Mutating a minibinder against MraZ

The target was the transcriptional regulator MraZ from Phocaeicola vulgatus.

Target sequence: MRFLGNSEAKTDAKGRVFLPAVFRKQLQAASQECLILRKDTYQDCLVLYPENVWNEQMNELRCKLNRWNSRHQMIFRQFVSDVEVITLDGNGRFLIPKRYLKLAKIQQDVRFIGLDDTIEIWSKEIADKPFITPEDFGKELEEIMGTNNNVEIE

Starting binder: GDEEFERLYRQMDSEDRLIRRLAAQLYRMYELYPGDPAKQEIILRNMRLLVRAAAADARRRRRRQ

All structures and outcomes here were computed predictions, with nothing measured at the bench.

The first mutant changed the binder's R to I at position 28, and basically, predicted binding went nowhere. In the second helix, arginine had rested against target I113 and F131, whereas isoleucine reached only I113. The positive charge seemed dispensable. The starting design remained the reference, meaning the best design so far.

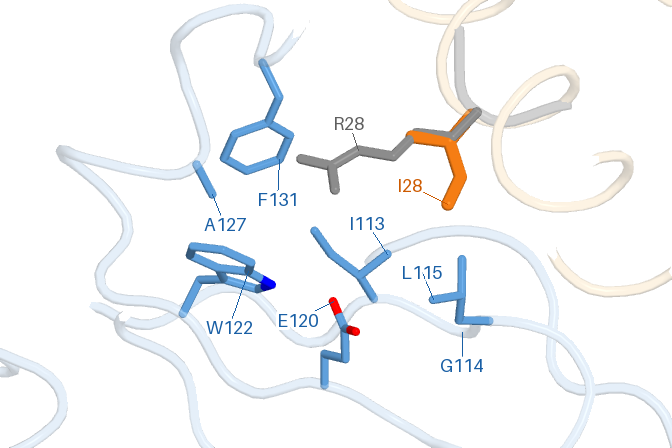
R to I at position 28 near target I113 and F131, with the old side chain gray, the new one orange and target residues blue. Only one of the repeated predictions is pictured each time, with dashes for its possible hydrogen bonds; the discussion ignores those that don't recur across predictions.

For D to S at position 16 with R to Y at position 28, the predicted effect on binding was favorable. Position 16, in a loop, made no lasting target contact either way. Y28 kept target I113 and F131, added N6 and hydrogen-bonded to the backbone of A127. A broad ring with a polar tip plausibly suited this patch, although the serine may have contributed. Both mutations entered the reference.

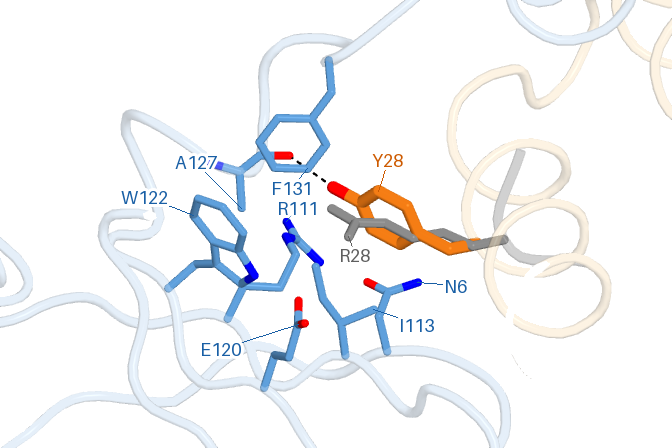
R to Y at position 28, with target N6, I113, A127 and F131.

With I to L at position 19 and L to I at position 49, the binder's modelled hold was essentially unchanged. L19, in the second helix, settled against target M145, which isoleucine had only grazed. Position 49, in the third helix, met target L141 either way. Reshuffling these hydrophobic shapes appeared tolerable, but the reference stayed.

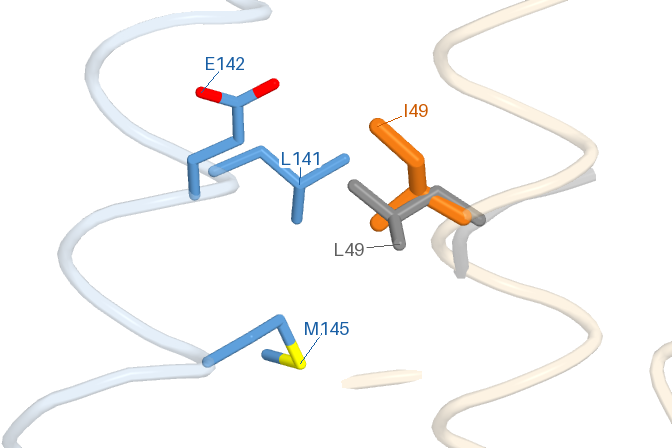
L to I at position 49, with target L141, E142 and M145.

The binder with R to E at position 17 was predicted to underperform the reference. This second-helix arginine had formed a salt bridge with target D117. Glutamate put a negative charge beside that same aspartate, probably turning attraction into repulsion, and it was dropped.

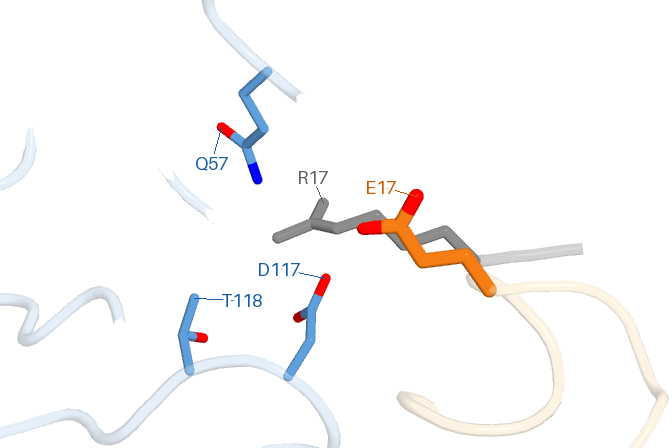
R to E at position 17, with target Q57, D117 and T118.

The model suggested that R to Y at position 17 hindered recognition of the target. Tyrosine still touched target D117 and hydrogen-bonded to it, but the salt bridge went, as did the one from binder R21. Taken with the glutamate result, this suggested that the positive charge itself mattered. R17 stayed.

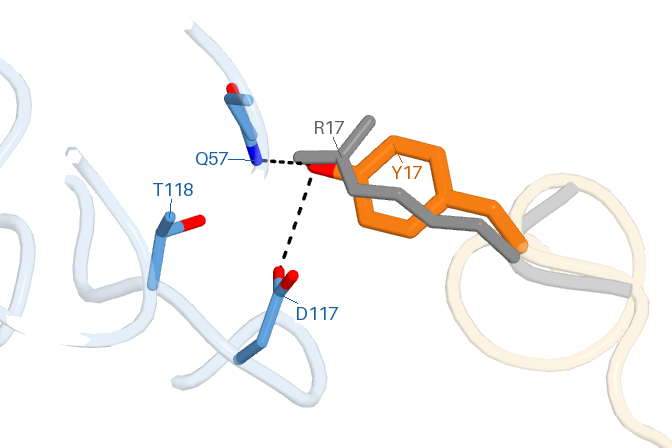
R to Y at position 17, with target Q57, D117 and T118.

Swapping E to W at position 31 made for a stronger predicted binder. The second-helix glutamate had hydrogen-bonded to target N6, while tryptophan lay against both N6 and R111. Nearby, binder Y28 traded target F131 for R111, and binder L32 reached target D128. The large ring may have helped by covering more surface, and this mutant became the reference.

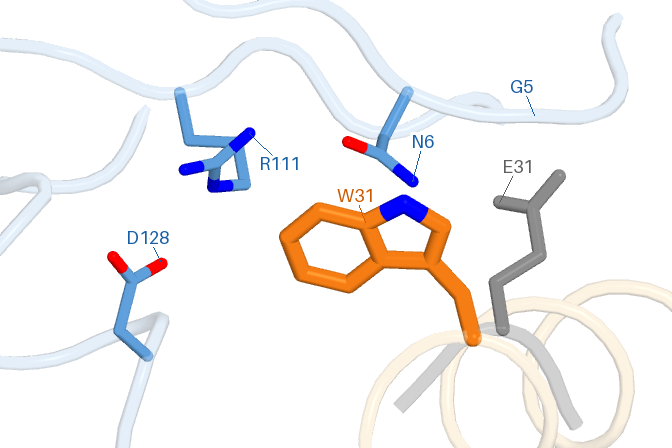
E to W at position 31, with target N6, R111 and D128.

Basically, Q to M at position 25 pushed predicted binding downward. Both side chains leaned on target F137 from the second helix, so that contact did not explain the loss. Farther off, binder Y9 lost its hydrogen bond to target D116, though any connection was uncertain. Glutamine was retained.

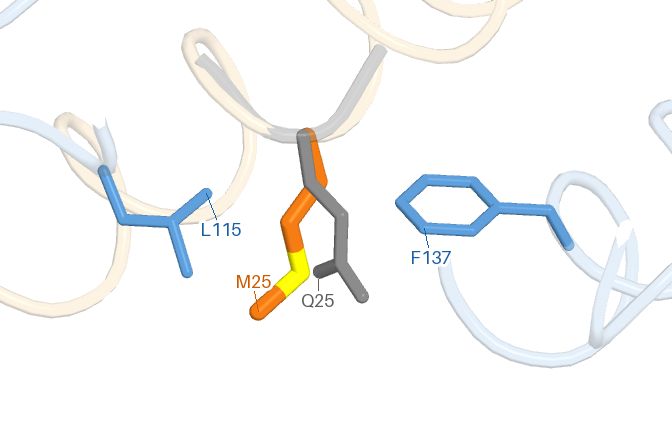
Q to M at position 25, with target L115 and F137.

For Y to M at position 9 with L to F at position 32, the computed effect on binding was favorable. In the first helix, M9 kept target L4 but gave up tyrosine's contacts with R2 and D116. In the second, F32 spanned target D128, K129 and P130, where leucine had missed K129. Binder Y28 also regained target F131 and moved its hydrogen bond from A127 to R111. Fuller packing along this target loop was a plausible cause, but neither mutation was tested alone. Both were carried forward.

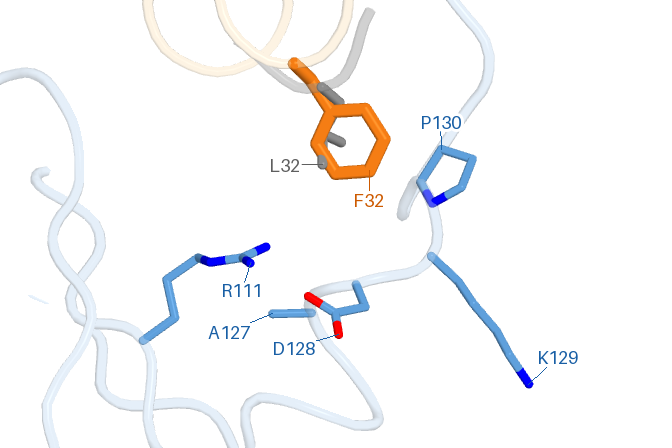
L to F at position 32, with target D128, K129 and P130.

With M to Q at position 29 and I to V at position 42, the predicted grip stayed about the same. M29, in the second helix, had touched target I132, P134 and F137. Glutamine kept P134 and hydrogen-bonded to the I132 backbone, perhaps offsetting the lost packing. In the third helix, valine met target P134 and E135 just as isoleucine had. Neither was adopted.

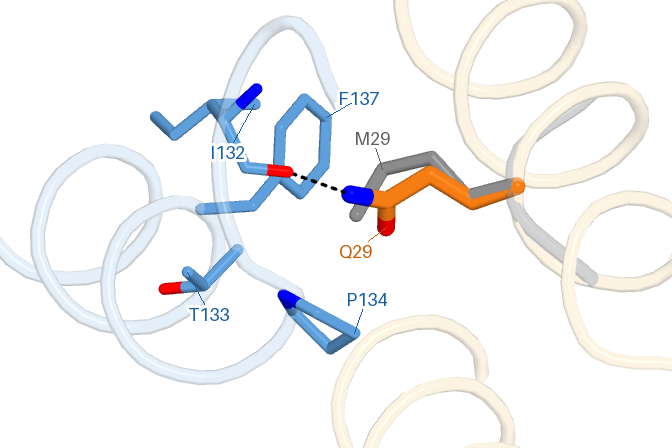
M to Q at position 29, with target I132, P134 and F137.

The binder with R to Y at position 20 and R to K at position 52 fell far short of the reference in the prediction. Y20, in the second helix, lay against target R2 and D116 but could not replace arginine's salt bridge to D116, and binder A24 lost touch with that aspartate too. Position 52, in the third helix, had no persistent target partner before or after. The missing bridge was the likelier cause, though unproven, and the pair was discarded.

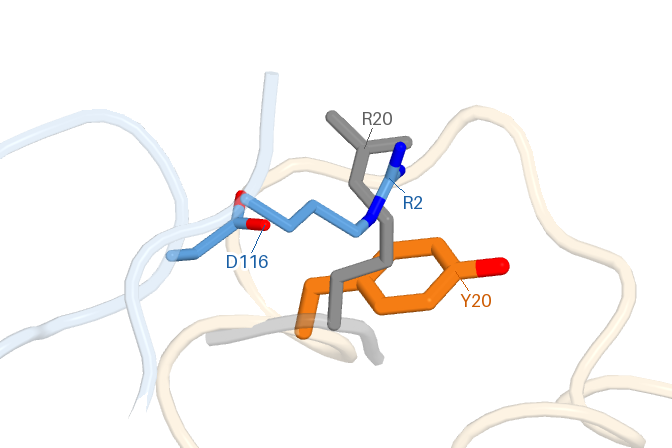
R to Y at position 20, with target R2 and D116.

The model suggested that L to Y at position 50 hindered recognition. Either residue contacted target M145 from the third helix, but in the mutant, binder L49 lost target L141. The bulkier ring may have disturbed this hydrophobic patch, outweighing a new salt bridge between binder D13 and target R2. Leucine stayed.

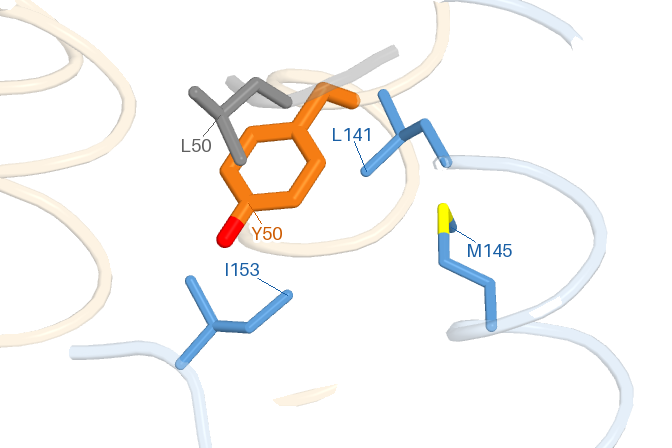
L to Y at position 50, with target L141 and M145.

After a swap of R to Y at position 21, the design was expected to bind much like the reference. This second-helix arginine had made a salt bridge to target D117 and hydrogen bonds to T118 and the L115 backbone. Tyrosine simply rested on L115. Packing apparently compensated for the polar network, but with no gain, R21 remained.

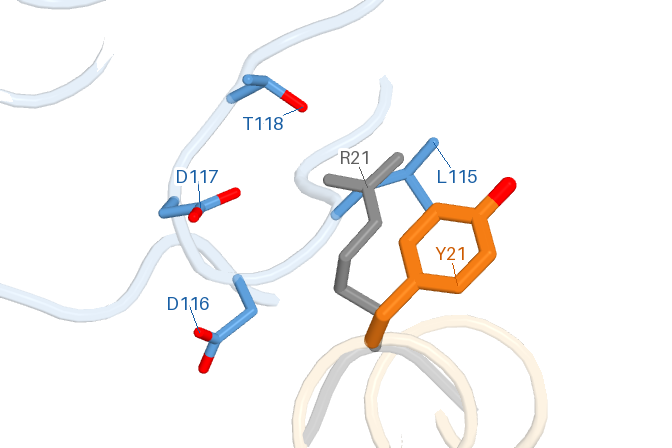
R to Y at position 21, with target L115, D117 and T118.

Together, R to Y at position 20 and Q to Y at position 25 pushed predicted binding sharply downward. Y25 reached target L115, F131 and I132 in addition to F137, while Y20 again touched target R2 and forfeited the salt bridge to D116. Two large losses now shared that missing bridge, which strengthened the suspicion without clearing Y25. The reference stood.

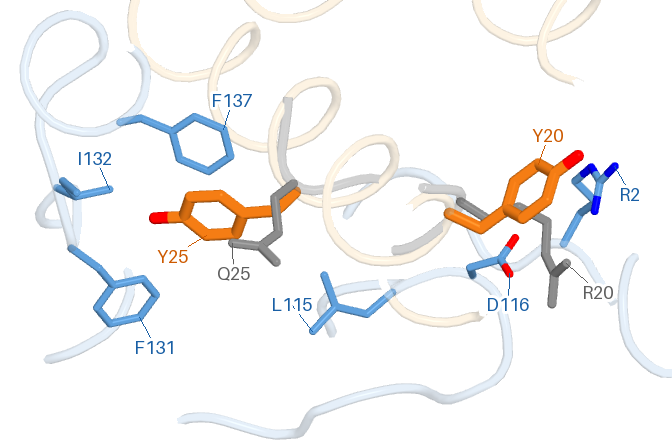
R to Y at position 20 and Q to Y at position 25, with target R2, D116, F131 and F137.

For M to A at position 12 with D to W at position 57, the predicted effect was neutral. In the first helix, M12 had a backbone hydrogen bond with target R2. Alanine only brushed that residue, though binder D13 came into contact with it, possibly compensating. Position 57, in the third helix, found no stable target partner even as tryptophan. Neither mutation was kept.

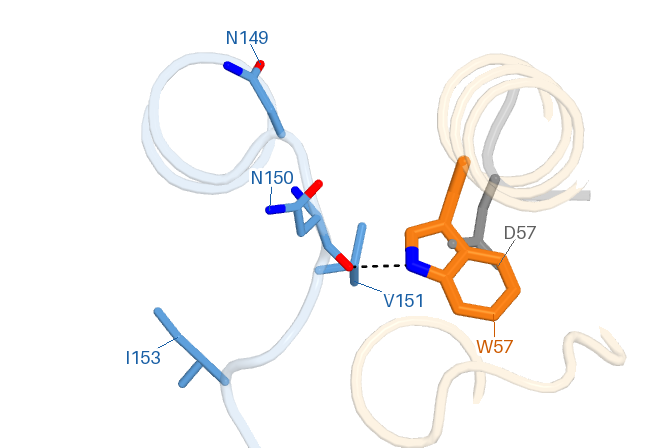
D to W at position 57, with target N149, N150, V151 and I153.

With Q to Y at position 25 and Y to E at position 27, the modelled hold loosened. Y25 again spread over target L115, F131, I132 and F137. Along the same helix, Y27 had covered target L4 and G5, whereas glutamate offered only a hydrogen bond to the G5 backbone. Lost aromatic packing at 27, crowding at 25, or both could have been responsible, and the pair was set aside.

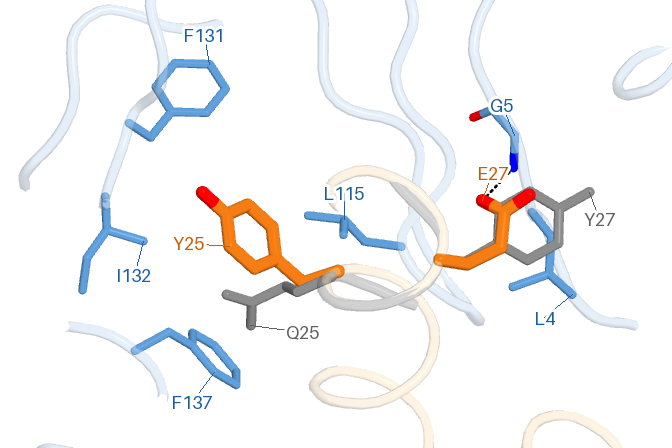
Q to Y at position 25 and Y to E at position 27, with target L4, G5, L115 and F137.

The binder with S to D at position 16 and F to L at position 32 was predicted to underperform the reference by a wide margin. Both mutations restored starting residues. Position 16 still had no regular target contact, while leucine held none of phenylalanine's contacts with target D128, K129 and P130. That pointed toward the ring, although an indirect effect of position 16 could not be excluded. S16 and F32 stayed.

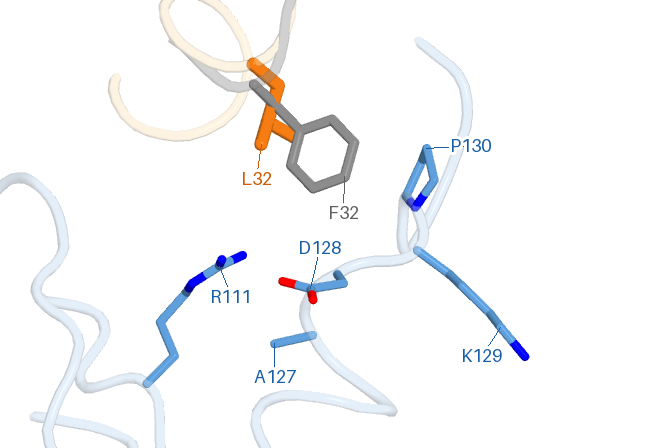
F to L at position 32, with target D128, K129 and P130.

The best design overall therefore carried M9, S16, Y28, W31 and F32. It was predicted to bind far better than the start, with a confidently modelled interface.

Final binder: GDEEFERLMRQMDSESRLIRRLAAQLYYMYWFYPGDPAKQEIILRNMRLLVRAAAADARRRRRRQ

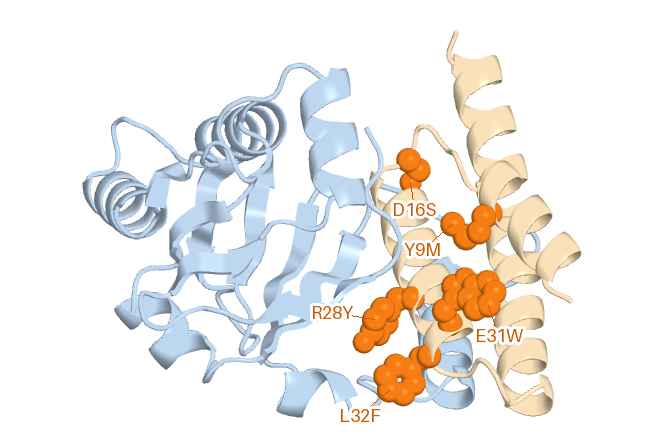
The final complex, with the target pale blue, the binder pale orange and side chains that differ from the start as orange spheres.

So what did this target want? The predictions favored a second helix with arginines at binder positions 17 and 20, facing target D117 and D116, and aromatic rings at 28 and 32, against target I113, F131 and the loop from D128 to P130. Tryptophan at 31 helped as a single mutation, although it held no steady target contact in the final model. The predictions also favored keeping binder Q25 beside target F137, Y27 over target L4, and L50 against target M145, with the third helix's other hydrophobic residues covering target P134 and L141.

Binder positions 12, 19, 21, 29, 42, 49 and 57 tolerated the substitutions tried. The changes to avoid were removing the positive charge at 17, putting methionine at 25 and putting tyrosine at 50. On the less certain evidence of paired mutations, the predictions also disfavored tyrosine at 20 or 25, glutamate at 27, and a joint return to aspartate at 16 and leucine at 32.